# Mutating a minibinder against a bacterial SCP orthologue

The target was a bacterial SCP orthologue domain-containing protein from Actinomycetes.

Target sequence: MTESSLDNARAALERVRSYAEHPDTTPKPERKLLKEAVKLSVGEIGVRAPGHSVELRVPPYAAVQCIEGPRHTRGTPPNVVEMSPLVWLRCALGLQTFADGLATGEISASGNRAAEVGMHLPI

Starting binder: DERRRRREELERLYRYLRRIFFRYFMEFFERTGRRDDEGEDEEEEEEERLFERFFRLLRRLYRRWRALQ

A model of the two together, with the target as the first chain:
Amino acid sequence: MTESSLDNARAALERVRSYAEHPDTTPKPERKLLKEAVKLSVGEIGVRAPGHSVELRVPPYAAVQCIEGPRHTRGTPPNVVEMSPLVWLRCALGLQTFADGLATGEISASGNRAAEVGMHLPI
Amino acid sequence: DERRRRREELERLYRYLRRIFFRYFMEFFERTGRRDDEGEDEEEEEEERLFERFFRLLRRLYRRWRALQ
Repeated sequence: MTESSLDNARAALERVRSYAEHPDTTPKPERKLLKEAVKLSVGEIGVRAPGHSVELRVPPYAAVQCIEGPRHTRGTPPNVVEMSPLVWLRCALGLQTFADGLATGEISASGNRAAEVGMHLPI
Repeated sequence: DERRRRREELERLYRYLRRIFFRYFMEFFERTGRRDDEGEDEEEEEEERLFERFFRLLRRLYRRWRALQ
């Protein structure tokens, strides 16, 4: 039964895979499918790596706190990762690495631990 | 030194706009996106287009800033 959340996230991701693979030539999915894929897969990060040290944001659809450790230390940058739904879906499906997204600026990360989100990808 | 000043200006602008855009997202998300209902599709669609433009702008600034490194 607990595997059903991962199974649901993966099924939702598969429904949008062709778009993630070829966004310029594939019709964009209905927003309901896109939103579901993002929300369920982002949620799996929270399940897989629970905690409050890093915030993963995929506007406008999802945000989760994740990664064990102390909460943000006053006086340092908070640990935040932000990206578009398309970039997130590509990372979640393994079509793009987190490191590549950081290098191109497609993924915005701040704080010393934000990049640890990449350790939990693909979904 | 002009190159260094330009780089520092671009970095400050990138970080400033990133902070503003994503503060706006958290306010929007707290209001609408945490709900598991279907009732706000038009607002979310409009916001998605807005955030797509934000990400393109941020990526452009990031690349300019990094090119001066």

Every structure here was computed, and every verdict rests on predicted interface scores, not on measured affinities.

## 1. Tyr14Trp + Glu38Arg + Phe51His

In the starting binder, Tyr14 hydrogen-bonded to the target's Ser108, loop residue Glu38 grazed its Lys32, and Phe51 rested on its Pro59 and Pro60. With these mutations, the modelled interface deteriorated sharply. No reliable binding mode emerged. Proline rings offer a nonpolar surface that may suit histidine less well, although any of the three mutations could have been responsible.

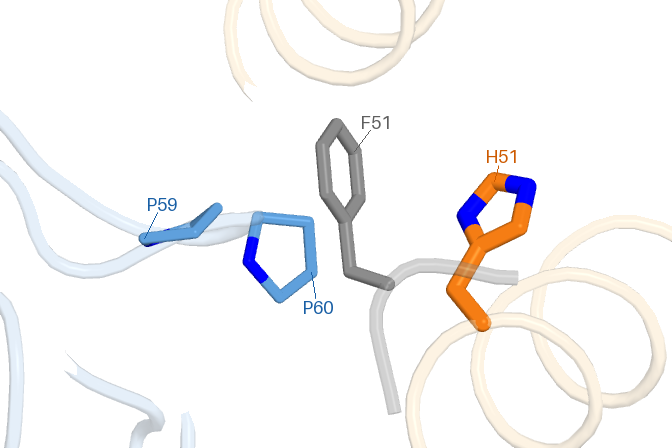
Phe51His beside Pro59 and Pro60, with the old side chain gray, the new one orange and target residues blue. Each close-up shows one of several predicted models, with close polar atoms joined by dashes; the text follows the consensus of the predictions, so the two can differ.

## 2. Arg18Gln + Phe28Ile

On the first helix, Arg18 formed a salt bridge with target Glu82, touched Ser108, and hydrogen-bonded to Ser110 and the Val80 backbone. Phe28 lay against target Pro60. Predicted affinity was far lower, and the binder's placement became uncertain. We cannot separate the loss of arginine's polar network from the loss of the ring at 28.

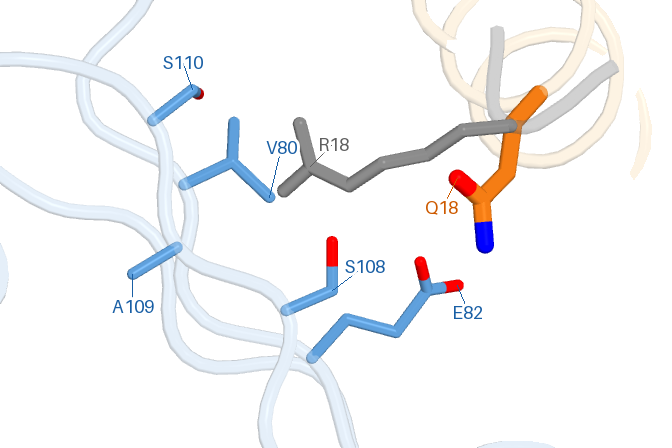
Arg18Gln with target Val80, Glu82, Ser108 and Ser110.

## 3. Phe25Lys + Asp41Ser + Tyr62Phe

Phe25 covered the target's Arg57, Pro59, Pro60 and Ala63, while the backbone of Asp41 hydrogen-bonded to its Arg31. Tyr62 bonded to the target's Leu102 backbone and touched Thr104 and Gly105. The predicted effect was strongly negative, leaving no trustworthy complex. One suspect was Lys25, which would bring a positive charge onto a largely nonpolar patch beside an arginine.

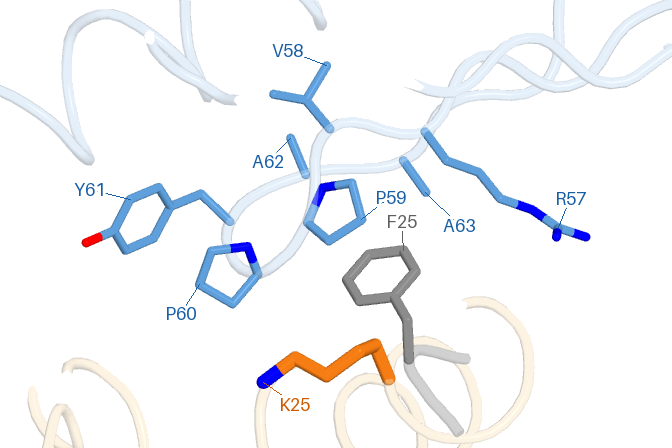
Phe25Lys, laid onto the earlier design's pose, near target Arg57, Pro59, Pro60 and Ala63.

## 4. Asp41Pro + Glu44Ile + Glu47Lys

Now consider the acidic start of the second helix. Asp41 had its backbone bond to target Arg31, Glu44 paired with target Lys35, and Glu47 only brushed target Pro60. This variant was far inferior by the score and could not be placed reliably. Removing negative charge near a basic target helix probably hurt, and proline may also have distorted the binder's backbone.

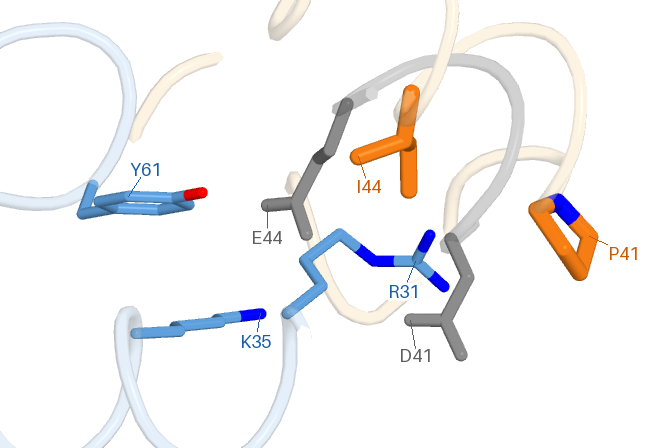
Glu44Ile and Asp41Pro with target Arg31, Lys35 and Tyr61.

## 5. Arg18Lys + Asp37Trp + Phe55Leu

Arg18 anchored the polar network around target Glu82, and Asp37, in the loop, had no lasting partner. Phe55 sat against the target's Pro59, Glu82, Met83 and Ser84. Predicted affinity was much lower, with no dependable pose to inspect. Lysine kept the charge at 18, but leucine may have fitted the surface under Phe55 poorly.

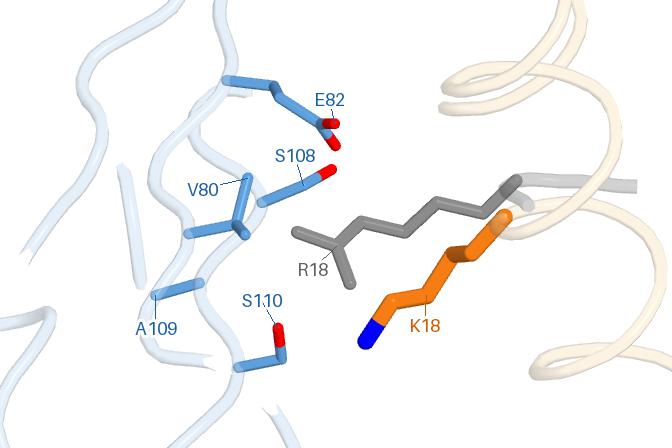
Arg18Lys, superposed on the earlier design's pose, with target Val80, Glu82, Ser108 and Ser110.

## 6. Arg35Trp + Phe55Gln

The binder's Arg35 was a loop residue without a regular partner, whereas Phe55 spanned target Pro59 and Glu82 through Ser84. The modelled interface deteriorated badly, and the docking was unresolved. Since only Phe55 had steady contacts to lose, its replacement by a flexible, polar side chain was the likelier cause.

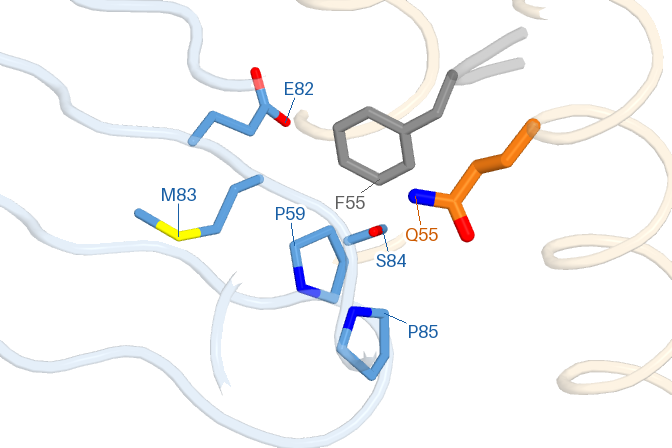
Phe55Gln with target Pro59, Glu82, Met83 and Ser84.

## 7. Phe25Ile + Glu48Trp

Phe25 lay across the target's proline pair. Glu48 formed a salt bridge with target Lys28, touched Pro60 and hydrogen-bonded to Tyr61. The predicted effect was heavily negative, and no credible arrangement was found. Isoleucine may have lacked the ring's reach, while tryptophan put bulk where a charge pair had been.

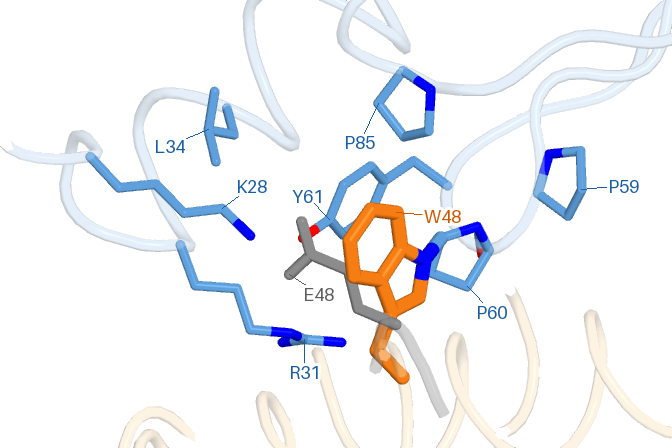
Glu48Trp among target Lys28, Arg31, Pro60 and Tyr61.

## 8. Glu44Arg + Phe51Tyr + Glu52Ser

Glu44 and Glu52 paired with the target's Lys35 and Lys28, respectively, and Phe51 contacted its prolines. By the score, the variant was greatly inferior. Its position on the target was unclear, but reversing one acid and neutralizing another plausibly spoiled the attraction to those lysines.

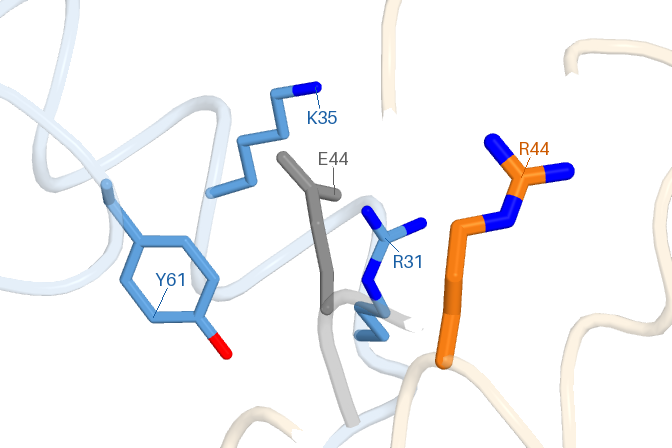
Glu44Arg with target Arg31, Lys35 and Tyr61.

## 9. Phe22Ile + Met26Arg + Glu52Tyr

Phe22 leaned on target Glu82, Met26 touched target Arg57, and Glu52 paired with target Lys28. Predicted affinity came out far lower, without a convincing pose. Arg26 might have repelled Arg57, though losing the ring or the salt bridge could have mattered as much.

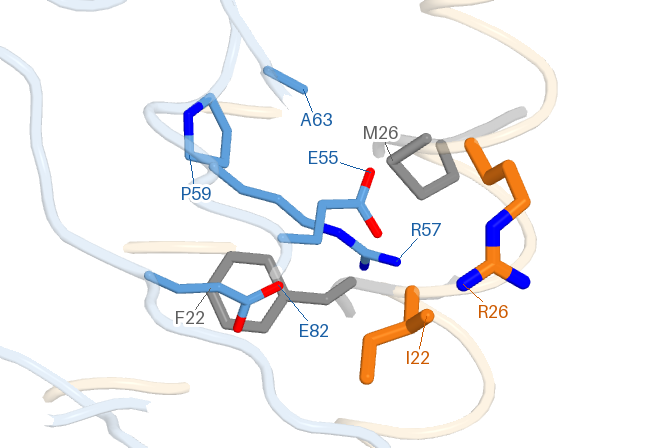
Phe22Ile and Met26Arg with target Glu55, Arg57, Pro59 and Glu82.

## 10. Arg18His + Asp41Glu + Arg59Met

Arg18 and Arg59 formed salt bridges with the target's Glu82 and Glu106, and Asp41 bonded through its backbone to target Arg31. The modelled interface improved greatly, and this variant became the best design so far.

His18 hydrogen-bonded to Glu82, Met59 lay against Glu106 and Ser108, and Glu41 had no steady partner. The binder also shifted. Its Glu48 gained salt bridges to target Arg31 and Lys35, and Glu52 reached Pro60, while Phe25 left Arg57 and Ala63, and Met26 left Arg57. Better charge pairing in the new pose may explain the gain, but no single mutation can take the credit. Notice that neither arginine was indispensable.

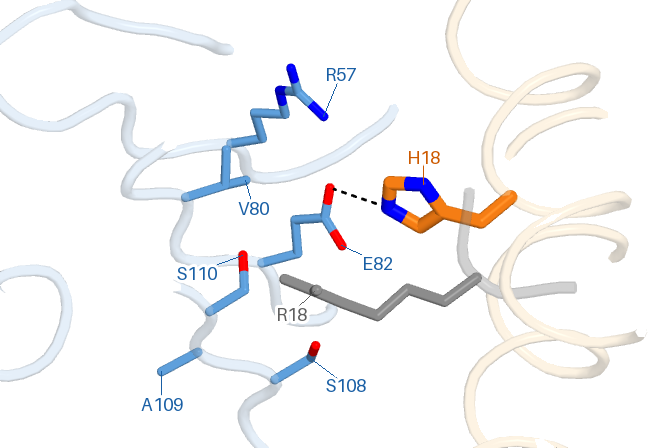
Arg18His with target Arg57, Glu82, Ser108 and Ser110.

## 11. Phe22Met + Arg49Gln + Arg66Ala

In the new best design so far, Phe22 touched target Arg57, Pro59 and Glu82, and Arg49 had no stable contact. Arg66 hydrogen-bonded to the target backbone at Leu102 and Ala103. The predicted effect was negative. Met22 retained only Arg57, and neither Gln49 nor Ala66 engaged the target. These losses apparently outweighed a new salt bridge from Glu41 to target Arg31.

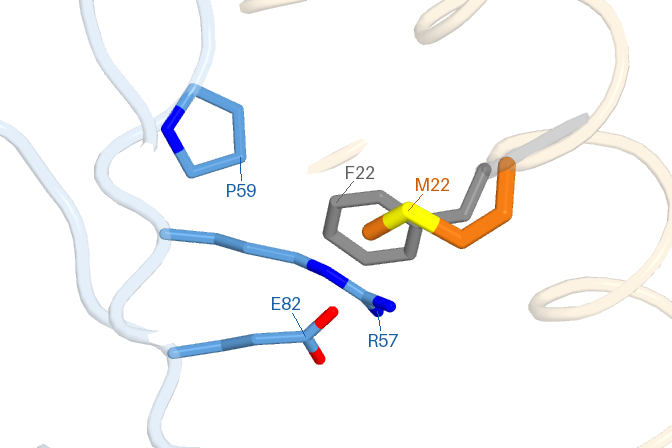
Phe22Met with target Arg57, Pro59 and Glu82.

## 12. Tyr14Asn + Phe22Val + Arg66Val

Tyr14 hydrogen-bonded to target Ser108, Phe22 stretched between target Arg57 and Glu82, and Arg66 held the backbone at the end of a target helix. Predicted affinity was far lower than for the best design so far, and the pose was unreliable. Valine was probably too short to do either the ring's job or the arginine's.

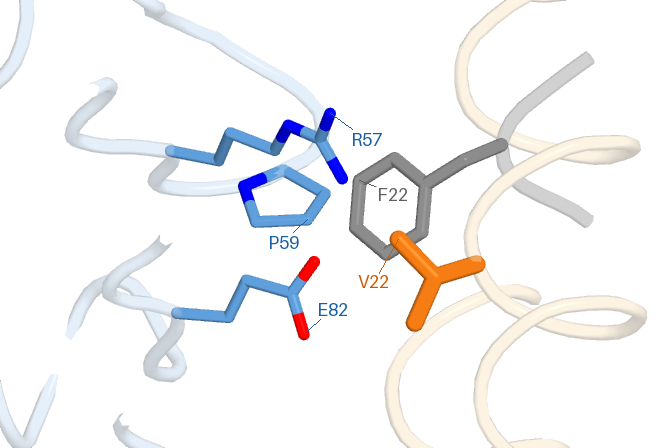
Phe22Val, overlaid on the earlier design's pose, with target Arg57, Pro59 and Glu82.

## 13. Phe55Tyr + Arg66Trp

Phe55 still sat on target Pro59 and Glu82 through Ser84, with Arg66 bonded to target Leu102 and Ala103. The variant proved far inferior by the score. Yet Tyr55 kept its neighbors and added hydrogen bonds to Glu82 and the Met83 backbone. Trp66 kept the Ala103 bond and touched Gly105, giving up Leu102. The contacts did not explain so large a drop.

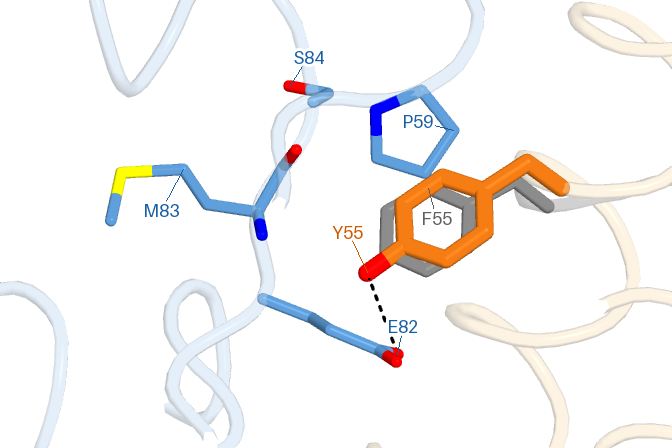
Phe55Tyr with target Pro59, Glu82, Met83 and Ser84.

## 14. Arg49Tyr + Tyr62Ala

Arg49 lacked a steady partner, while Tyr62 rested on the target's Gly105 and Ser108. The modelled interface deteriorated severely. Neither new residue held a contact, and the unmutated Arg66 lost its bonds to target Leu102 and Ala103. The ring at 62 may therefore have helped seat this end of the binder helix.

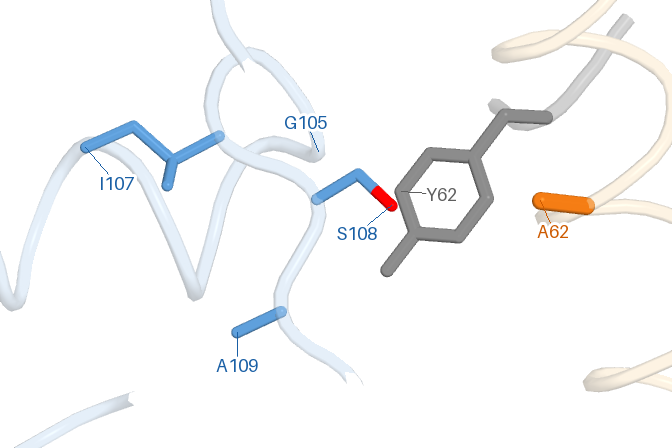
Tyr62Ala with target Gly105, Ile107 and Ser108.

## 15. Phe29Leu + Glu40Asp

Phe29 touched target Ala62, and Glu40 formed a salt bridge with target Lys35. Predicted affinity was higher, so both mutations were carried into the best design so far.

Leu29 contacted both Ala62 and Ala63, while Asp40 had no lasting partner. Elsewhere, Met26 reached target Ala63, and Glu41 and Glu44 gained salt bridges to target Arg31. Leucine may have nestled better against the small alanines, or the acids may have paired more effectively; the two mutations were never tried separately.

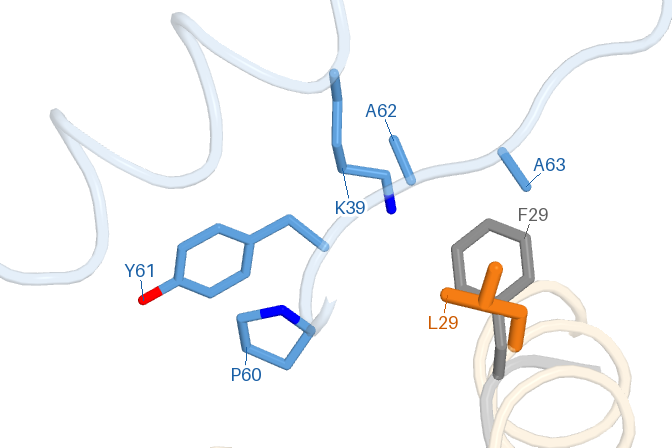
Phe29Leu with target Pro60, Tyr61, Ala62 and Ala63.

## 16. Met26Val + Glu44Arg + Tyr62Lys

Met26 now touched target Ala63, Glu44 paired with target Arg31 and Lys35, and Tyr62 covered target Gly105 and Ser108. The predicted effect was strongly negative.

Val26 merely skimmed target Glu55, and Lys62 hydrogen-bonded to Ser108. The binder's Arg44 and Arg49 ended up near the like charges of Lys35 and Arg31, respectively. Also gone were Glu41's bridge to Arg31, Arg63's contact with Gly105 and Arg66's bond to Leu102. Charge repulsion and poorer packing probably both contributed.

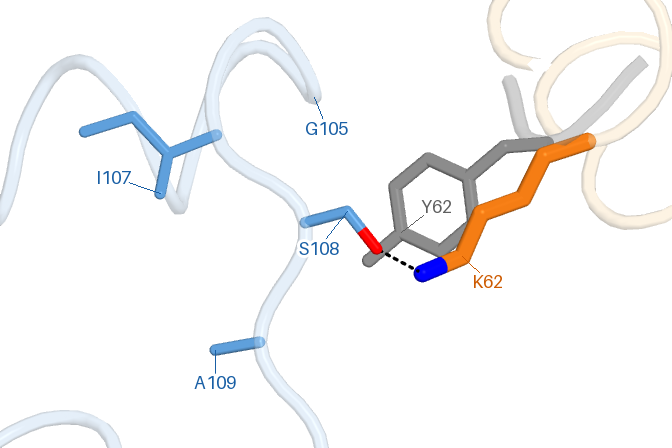
Tyr62Lys with target Gly105, Ile107 and Ser108.

## What the predictions favor

The best design overall was variant 15, carrying Arg18His + Phe29Leu + Glu40Asp + Asp41Glu + Arg59Met. It was far superior to the start by the score, and its interface was predicted with confidence.

Final binder: DERRRRREELERLYRYLHRIFFRYFMEFLERTGRRDDEGDEEEEEEEERLFERFFRLLMRLYRRWRALQ

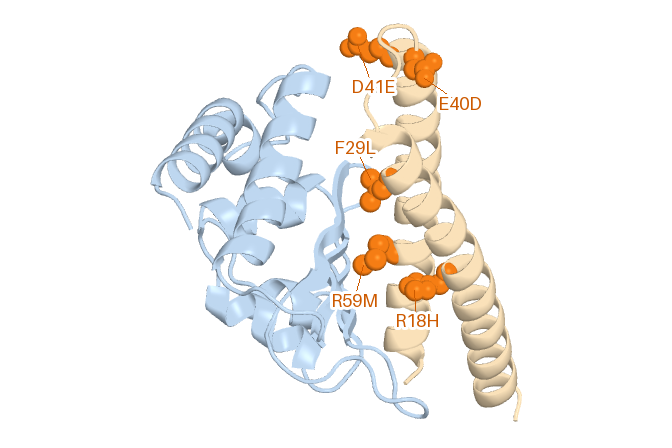
The final complex, with the target pale blue, the binder pale orange and side chains that differ from the start as orange spheres.

Because mutations always came in groups, the preferences at individual positions remain inferences. Around the target's Pro59 and Pro60, the predictions favored aromatic cover from binder Phe21, Phe22, Phe25 and Phe55, with aliphatic Met26 and Leu29 on the neighboring alanines. Facing the target's Lys28, Arg31, Lys32 and Lys35, they favored acids at binder positions 41, 44, 48 and 52.

Binder His18 supplied a hydrogen bond to target Glu82. Met59 and Tyr62 provided broad contact with the target's Gly105 to Ser108 stretch, and Arg66 donated hydrogen bonds to its Leu102 and Ala103 backbone.

The predictions argued against positive charge opposite the basic helix, against giving up the rings at 22, 25, 55 or 62, and against replacing Arg66. Extra hydrogen bonds were no guarantee of higher predicted affinity: the favored design combined nonpolar packing around the prolines with acids facing the target's lysines and arginine.